Designing a minibinder against TsaE

The target is tRNA threonylcarbamoyladenosine biosynthesis protein TsaE from Acidimicrobiia bacterium.

Target sequence: MAPVTVYVSRGEGDTIALAGKLAAALGPGDVVALVGKLGSGKTRFAGGVASGLGVEGVVASPTFVMMREYCSGLVPFIHVDAYRIGSSLEFEDLDVWESARDGVLVIEWADLVARELPPNRLDVLISPDHAGGRTITIEPRGTWRNRSLPDPI

Starting binder sequence: RRPHFSVRVEDFDRLSDEEFARLLEEQRERVKRRYPGLRGRIVVLEFTSPRTGRVQRFYVRLA

The predicted pose of the binder on its target:
């Protein structure tokens, strides 16, 4: 069984490396819900997942972009920034679940759309620790409780 | 059902973040001007590189 697991990250390199290891456990239909304050490393984590899935050409996007789809890797990679979505109706209009059906979805600011999240997902919380680094907490939800997570870095 | 606009740019995936942001804004503004009835809607801007075959889709609000 996959319990709530806590990882220590000493900087962006550790965050990206953990995300890349996690990507090896991800496949079509999987959802990763990222939560953390501004500057916590959510986007670095998302980039690490993308890189681990073989996605090329991942770039930062302007603030008016709510969702991105990349079709260059092993599976489609869908990246959503919920902070840029103005309402639950707008979220529904994106058809996120349809776009992510056959790929991996990473949602930043997932707490802003918590009611919309599917029951089968990984919740990833990135928070500061006492030593100036980050604590990355991964909580398996639903069917993820029966799946493996990477060992601590 | 969302309006879908294809953009062919040979090396869009080699642009810097700033260059790509400007390209994306230009395409967004072009769509707004050409299709004023779509303002306030979410549309898809699909970028394809003929050189690499890479496809990236960007879901944007036309405000």
């Amino acid at each position: 069984m996959a319990p709530v697991t806590v990882y220590v990250s000493r900087g962006e390199g550790d965050t990206i490396a953990l995300a890349g290891k996690l990507a090896a456990a991800l496949g079509p239909g999987d959802v990763v819900a990222l939560v953390g304050k501004l500057g916590s490393g959510k986007t670095r984590f998302a980039g690490g997942v993308a890189s681990g899935l073989g996605v090329e050409g991942v770039v930062a996007s302007p603030t008016f972009v709510m969702m991105r789809e990349y079709c260059s890797g092993l599976v489609p990679f869908i990246h959503v920034d919920a902070y840029r979505i103005g309402s639950s109706l707008e979220f529904e209009d994106l058809d996120v679940w349809e776009s992510a059906r056959d790929g991996v979805l990473v949602i930043e600011w997932a707490d802003l759309v918590a009611r919309e999240l599917p029951p089968n997902r990984l919740d990833v919380l990135i928070s500061p620790d006492h030593a100036g680094g980050r604590t990355i907490t991964i909580e398996p939800r639903g069917t993820w409780r029966n799946r493996s997570l990477p060992d601590p870095i | 059902r969302r309006p879908h606009f294809s953009v062919r740019v040979e090396d869009f995936d080699r642009l810097s973040d700033e260059e790509f942001a400007r390209l994306l804004e230009e395409q967004r503004e072009r769509v707004k001007r050409r299709y004023p009835g779509l303002r306030g809607r979410i549309v898809v801007l699909e970028f394809t590189s003929p050189r690499t075959g890479r496809v990236q889709r960007f879901y944007v609000r036309l405000a």

Every structure and outcome here is a computer prediction, not a measurement.

Problem 1. What does aspartate in place of Phe58, on the binder's third strand, do?

Solution. The design ranks better and becomes the incumbent, the best so far. Phenylalanine lies against target Val65 and Arg68. Aspartate keeps those contacts and adds a salt bridge to Arg68, so charge pairing probably explains the gain.

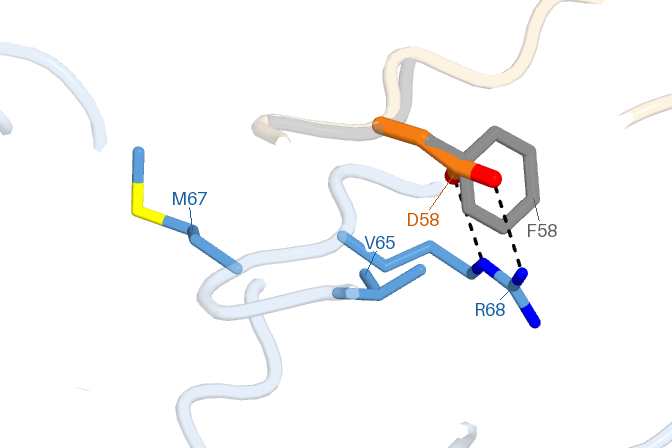
Aspartate in place of Phe58 near target Val65 and Arg68, with the old side chain gray, the new orange and target residues blue. The close-ups each come from a single predicted structure, whose polar contacts are dashed; a bond that most other predictions lack is treated as absent in the text.

Problem 2. How does tryptophan in place of Gln56, on the same strand, fare?

Solution. It ranks about the same, and the incumbent stays. Glutamine rests on target Arg68, and the larger ring covers target Tyr70 too. Meanwhile, binder Leu24 and Glu25 lose touch with target Phe64, which may offset any benefit.

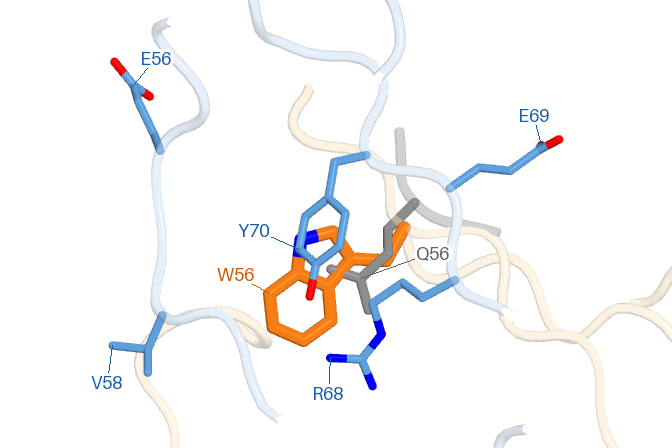
Tryptophan in place of Gln56, with target Arg68 and Tyr70.

Problem 3. What follows from alanine in place of Val60, further along that strand?

Solution. The modelled interaction gets stronger, and the swap is carried forward. Valine touches target Phe64 and Val65, alanine only Phe64, but binder Arg61 gains a backbone hydrogen bond to Phe64. The smaller side chain may let the backbones settle closer together.

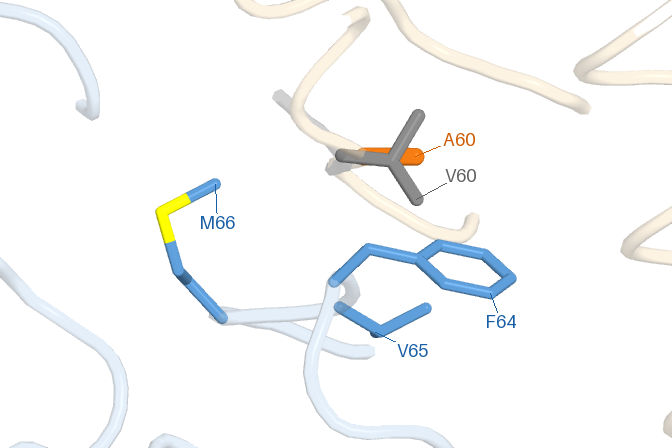
Alanine in place of Val60, with target Phe64, Val65 and Met66.

Problem 4. With Ala60 present, what does phenylalanine in place of the binder's Asp58 do?

Solution. The calculation disfavors this reversal, so aspartate stays. The ring keeps contact with target Val65 and Arg68 and reaches target Ser61, but cannot form the salt bridge. Charge appears to matter more here than added surface.

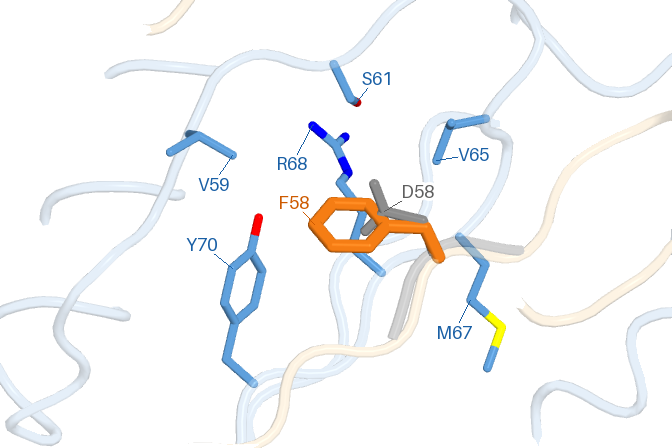
Phenylalanine in place of Asp58, with target Ser61, Val65 and Arg68.

Problem 5. How does arginine in place of Leu24, in the binder's first helix, compare?

Solution. It ranks worse and is dropped. Like leucine, arginine touches target Pro62 and Phe64, but it brings a positive charge close to target Arg68. Repulsion and a poorer match to this nonpolar patch are plausible causes.

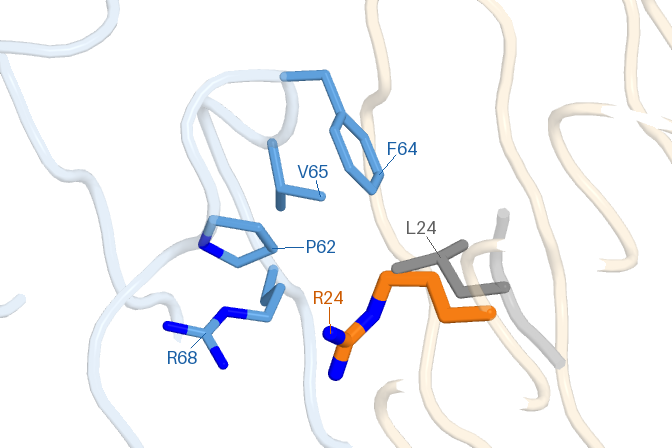
Arginine in place of Leu24, with target Pro62, Phe64 and Arg68.

Problem 6. What comes of phenylalanine in place of Arg2, in the binder's N-terminal loop?

Solution. The ranking is essentially unchanged, and the incumbent holds. Arginine hydrogen-bonds to the backbone of target Asp93 and Leu94, whereas the ring simply leans on them. Those bonds seem replaceable.

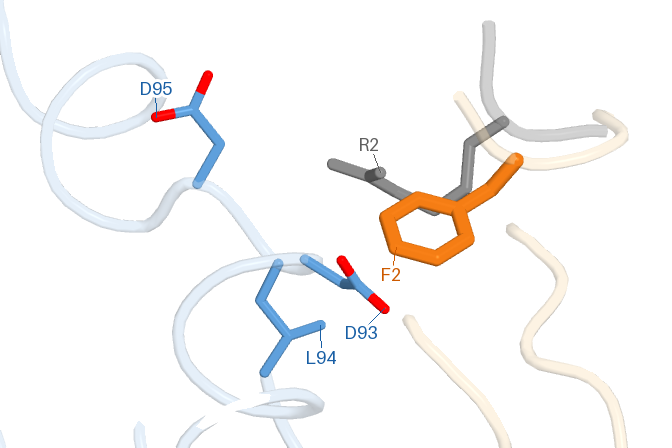
Phenylalanine in place of Arg2, with target Asp93 and Leu94.

Problem 7. What does isoleucine in place of Gln56, on the binder's third strand, do?

Solution. The modelled interaction weakens, so glutamine remains. In this comparison both side chains touch target Arg68 and Tyr70, and the contacts offer no clear explanation.

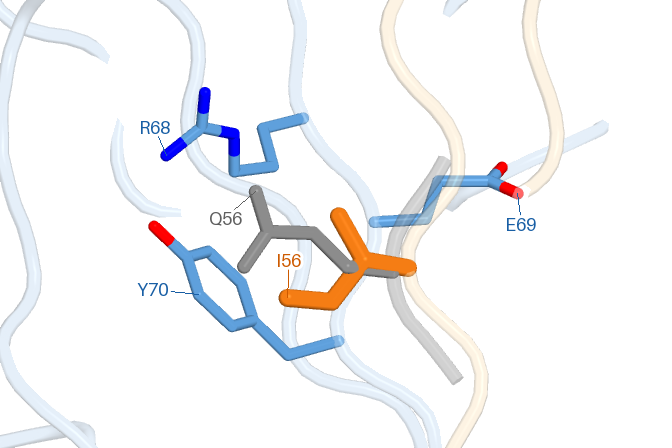
Isoleucine in place of Gln56, with target Arg68 and Tyr70.

Problem 8. How does glutamine in place of Arg57, next along the strand, fare?

Solution. This design ranks below the incumbent and is set aside. The backbone hydrogen bond to target Glu69 survives, but neutral glutamine gives up arginine's salt bridge to that residue, the likely source of the loss.

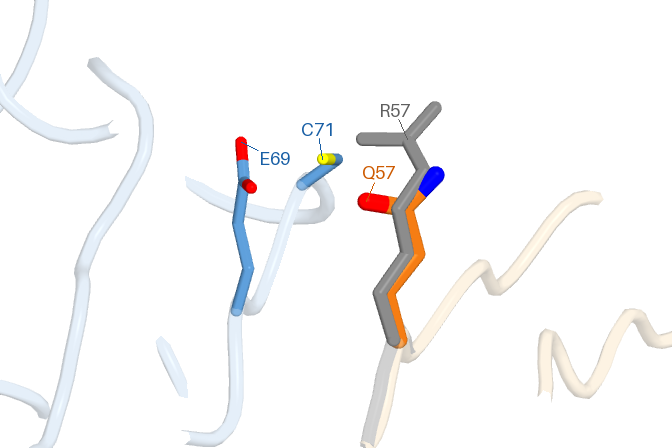
Glutamine in place of Arg57, with target Glu69 and Cys71.

Problem 9. This round combines isoleucine in place of Leu24 in the binder's helix with lysine in place of Gln56 and glutamine in place of Asp58 on its third strand. What happens?

Solution. The design ranks far worse, and none of the swaps is kept. Ile24 loses leucine's hold on target Phe64 and only grazes target Pro62. Lys56 keeps target Tyr70 but leaves target Arg68. Gln58 trades the Arg68 salt bridge for a hydrogen bond and leaves target Val65. Each could contribute, but their shares cannot be separated.

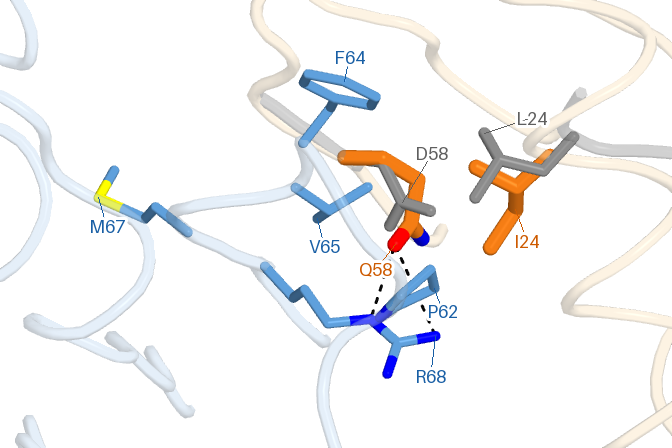
Glutamine in place of Asp58 and isoleucine in place of Leu24, with target Pro62, Phe64, Val65 and Arg68.

Problem 10. What does asparagine in place of the binder's helical Leu24 do?

Solution. The swap is disfavored by the calculation, and leucine stays. Asparagine still touches target Phe64 but loses target Pro62. Together with the arginine result, this suggests that the patch prefers a nonpolar partner.

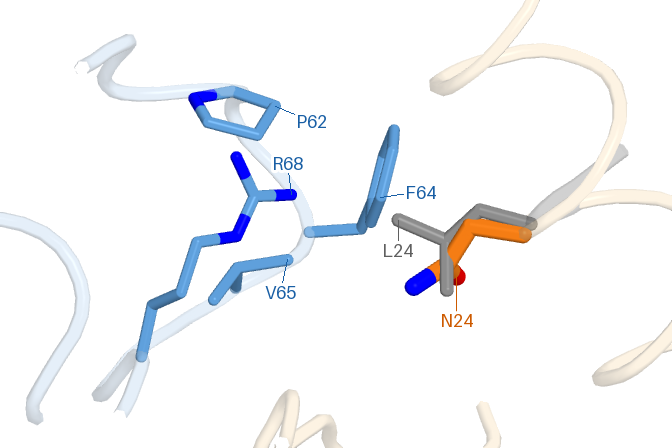
Asparagine in place of Leu24, with target Pro62 and Phe64.

Problem 11. How does asparagine in place of Gln56, on the binder's third strand, compare?

Solution. It ranks worse, leaving the incumbent in place. The shorter amide keeps target Tyr70 but no longer reaches target Arg68. Reach may matter, though it cannot be the whole story, since isoleucine touches both and also ranks worse.

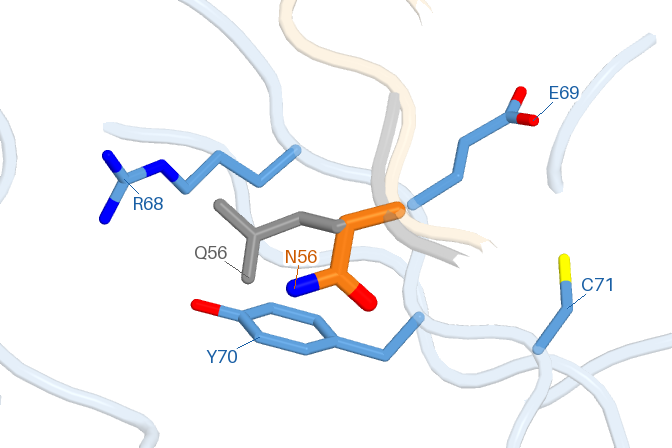
Asparagine in place of Gln56, with target Arg68 and Tyr70.

Problem 12. What follows from lysine in place of Asp58 on that strand?

Solution. The modelled interaction gets much weaker, and the swap is discarded. Lysine still lies against target Val65 and Arg68 and gains hydrogen bonds to target Ser61 and Tyr70. However, the salt bridge gives way to like charges side by side, which probably explains why the drop exceeds that with neutral phenylalanine.

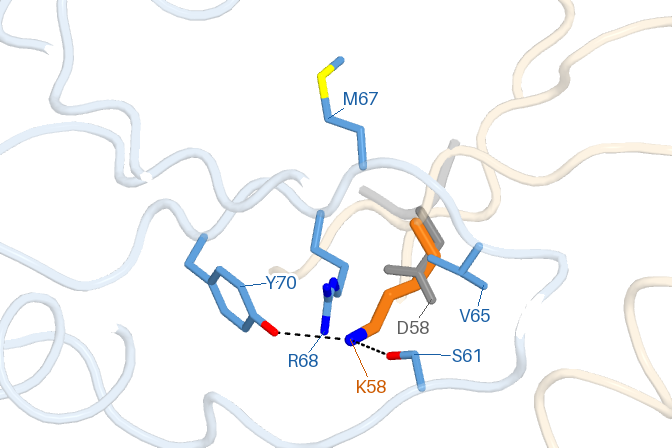
Lysine in place of Asp58, with target Ser61, Val65, Arg68 and Tyr70.

Problem 13. What does glutamate in place of Arg54, earlier on the same strand, do?

Solution. The calculation shows no real preference, so the incumbent stands. Arginine only brushes target Glu56 and Ser72, while glutamate rests on Ser72. With so little contact to lose, this position appears to tolerate either charge.

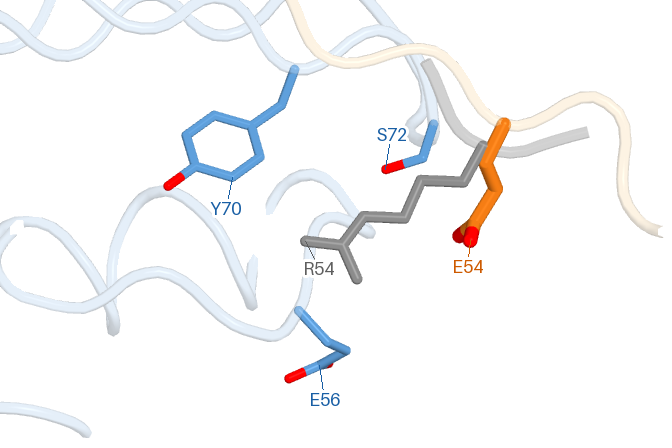
Glutamate in place of Arg54, with target Glu56 and Ser72.

Problem 14. How does tryptophan in place of the binder's Asp58 fare?

Solution. It ranks worse and is not kept. The ring touches target Val65 and Arg68, as aspartate does, but the salt bridge disappears, and binder Leu24 loses target Pro62. As with phenylalanine, bulk seems a poor substitute for negative charge.

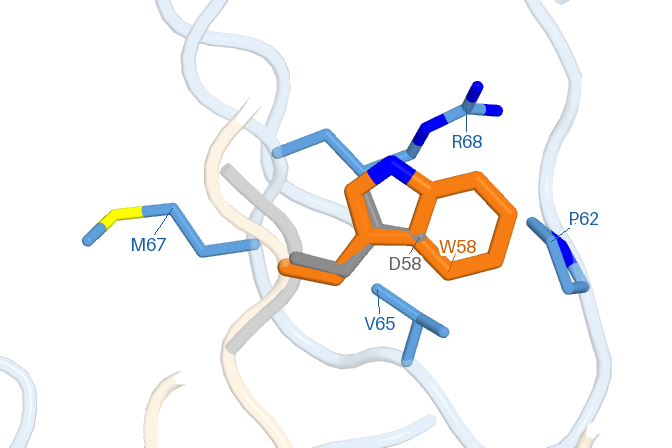
Tryptophan in place of Asp58, with target Pro62, Val65 and Arg68.

Problem 15. This round puts glycine in place of Arg1 and proline in place of Arg2 in the binder's N-terminal loop, and aspartate in place of Ala21 in its first helix. What happens?

Solution. The calculation favors the combination, which becomes the incumbent. Arg1 has no lasting target contact, and Gly1 only skims target Asp95. Pro2 gives up arginine's hydrogen bonds to the backbone of target Asp93 and Leu94 and just grazes Asp93. Asp21 rests on target Pro62, where alanine has no steady contact. That contact or the more negative overall charge might help, but no single swap can be credited.

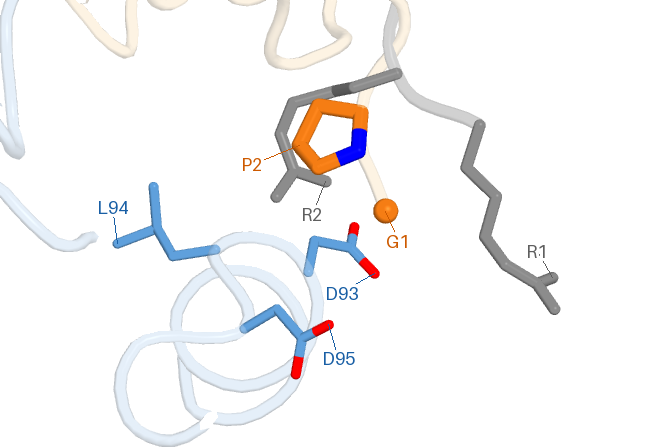
Glycine in place of Arg1 and proline in place of Arg2, with target Asp93, Leu94 and Asp95.

Problem 16. This round puts valine in place of Ile42 on the binder's second strand, with isoleucine in place of Gln56 and arginine in place of Tyr59 on the third. What happens?

Solution. The design ranks far worse, and the incumbent remains. Val42 keeps target Met66 and Glu90 but loses target Leu94. Ile56 adds target Tyr70 to its contact with Arg68. Arg59 retains tyrosine's backbone bonds to target Met66 and Met67 and its packing against Met67 and Leu94, adding a salt bridge to target Glu69 and a hydrogen bond to the Leu94 backbone. Poorer nonpolar packing around Leu94 may outweigh these additions, but Ile56 is also disfavored alone, so the blame cannot be apportioned.

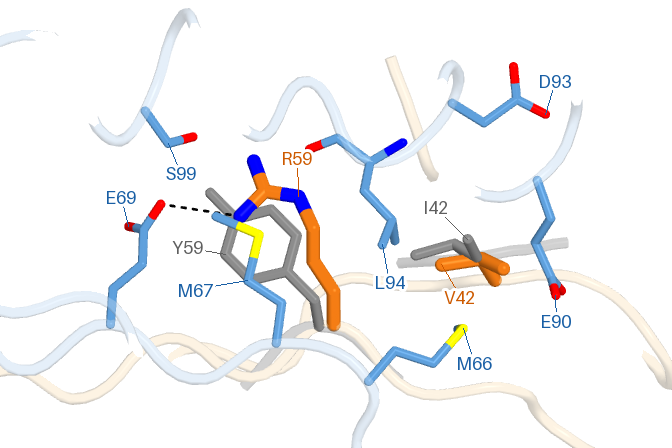
Arginine in place of Tyr59 and valine in place of Ile42, with target Met66, Met67, Glu69 and Leu94.

The best design overall comes from round 15 and carries Gly1, Pro2, Asp21, Asp58 and Ala60. It ranks far better than the starting binder, and its interface is predicted with confidence.

Final binder sequence: GPPHFSVRVEDFDRLSDEEFDRLLEEQRERVKRRYPGLRGRIVVLEFTSPRTGRVQRDYARLA

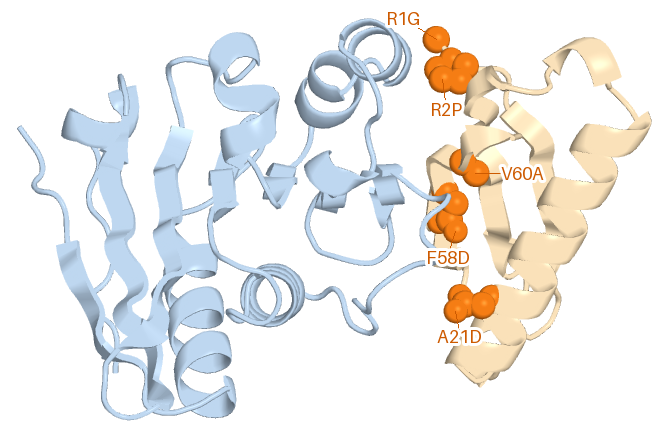
The final complex, with the target pale blue, the binder pale orange and side chains that differ from the start as orange spheres.

The predictions favor a binder whose third strand pairs with the target's backbone, using binder Val55, Arg57, Tyr59 and Arg61 along the target stretch from Phe64 to Cys71. Along that strand they favor a negative side chain at binder position 58 for target Arg68, a positive one at 57 for target Glu69, and a small one at 60. Binder Arg61 also forms a salt bridge with target Glu90, though it is never varied.

Around the strand, the calculation favors leucine at binder position 24 against target Pro62 and Phe64. Binder Ile42 and Tyr59 cover target Leu94 and the neighboring methionines, but are changed only together, so their individual value is uncertain. Glutamine suits binder position 56, with tryptophan about equal, while positions 2 and 54 appear tolerant. The swaps to avoid, by these predictions, are an aromatic ring or especially a positive charge at 58, a polar or positive residue at 24, isoleucine or asparagine at 56, and loss of the charge at 57.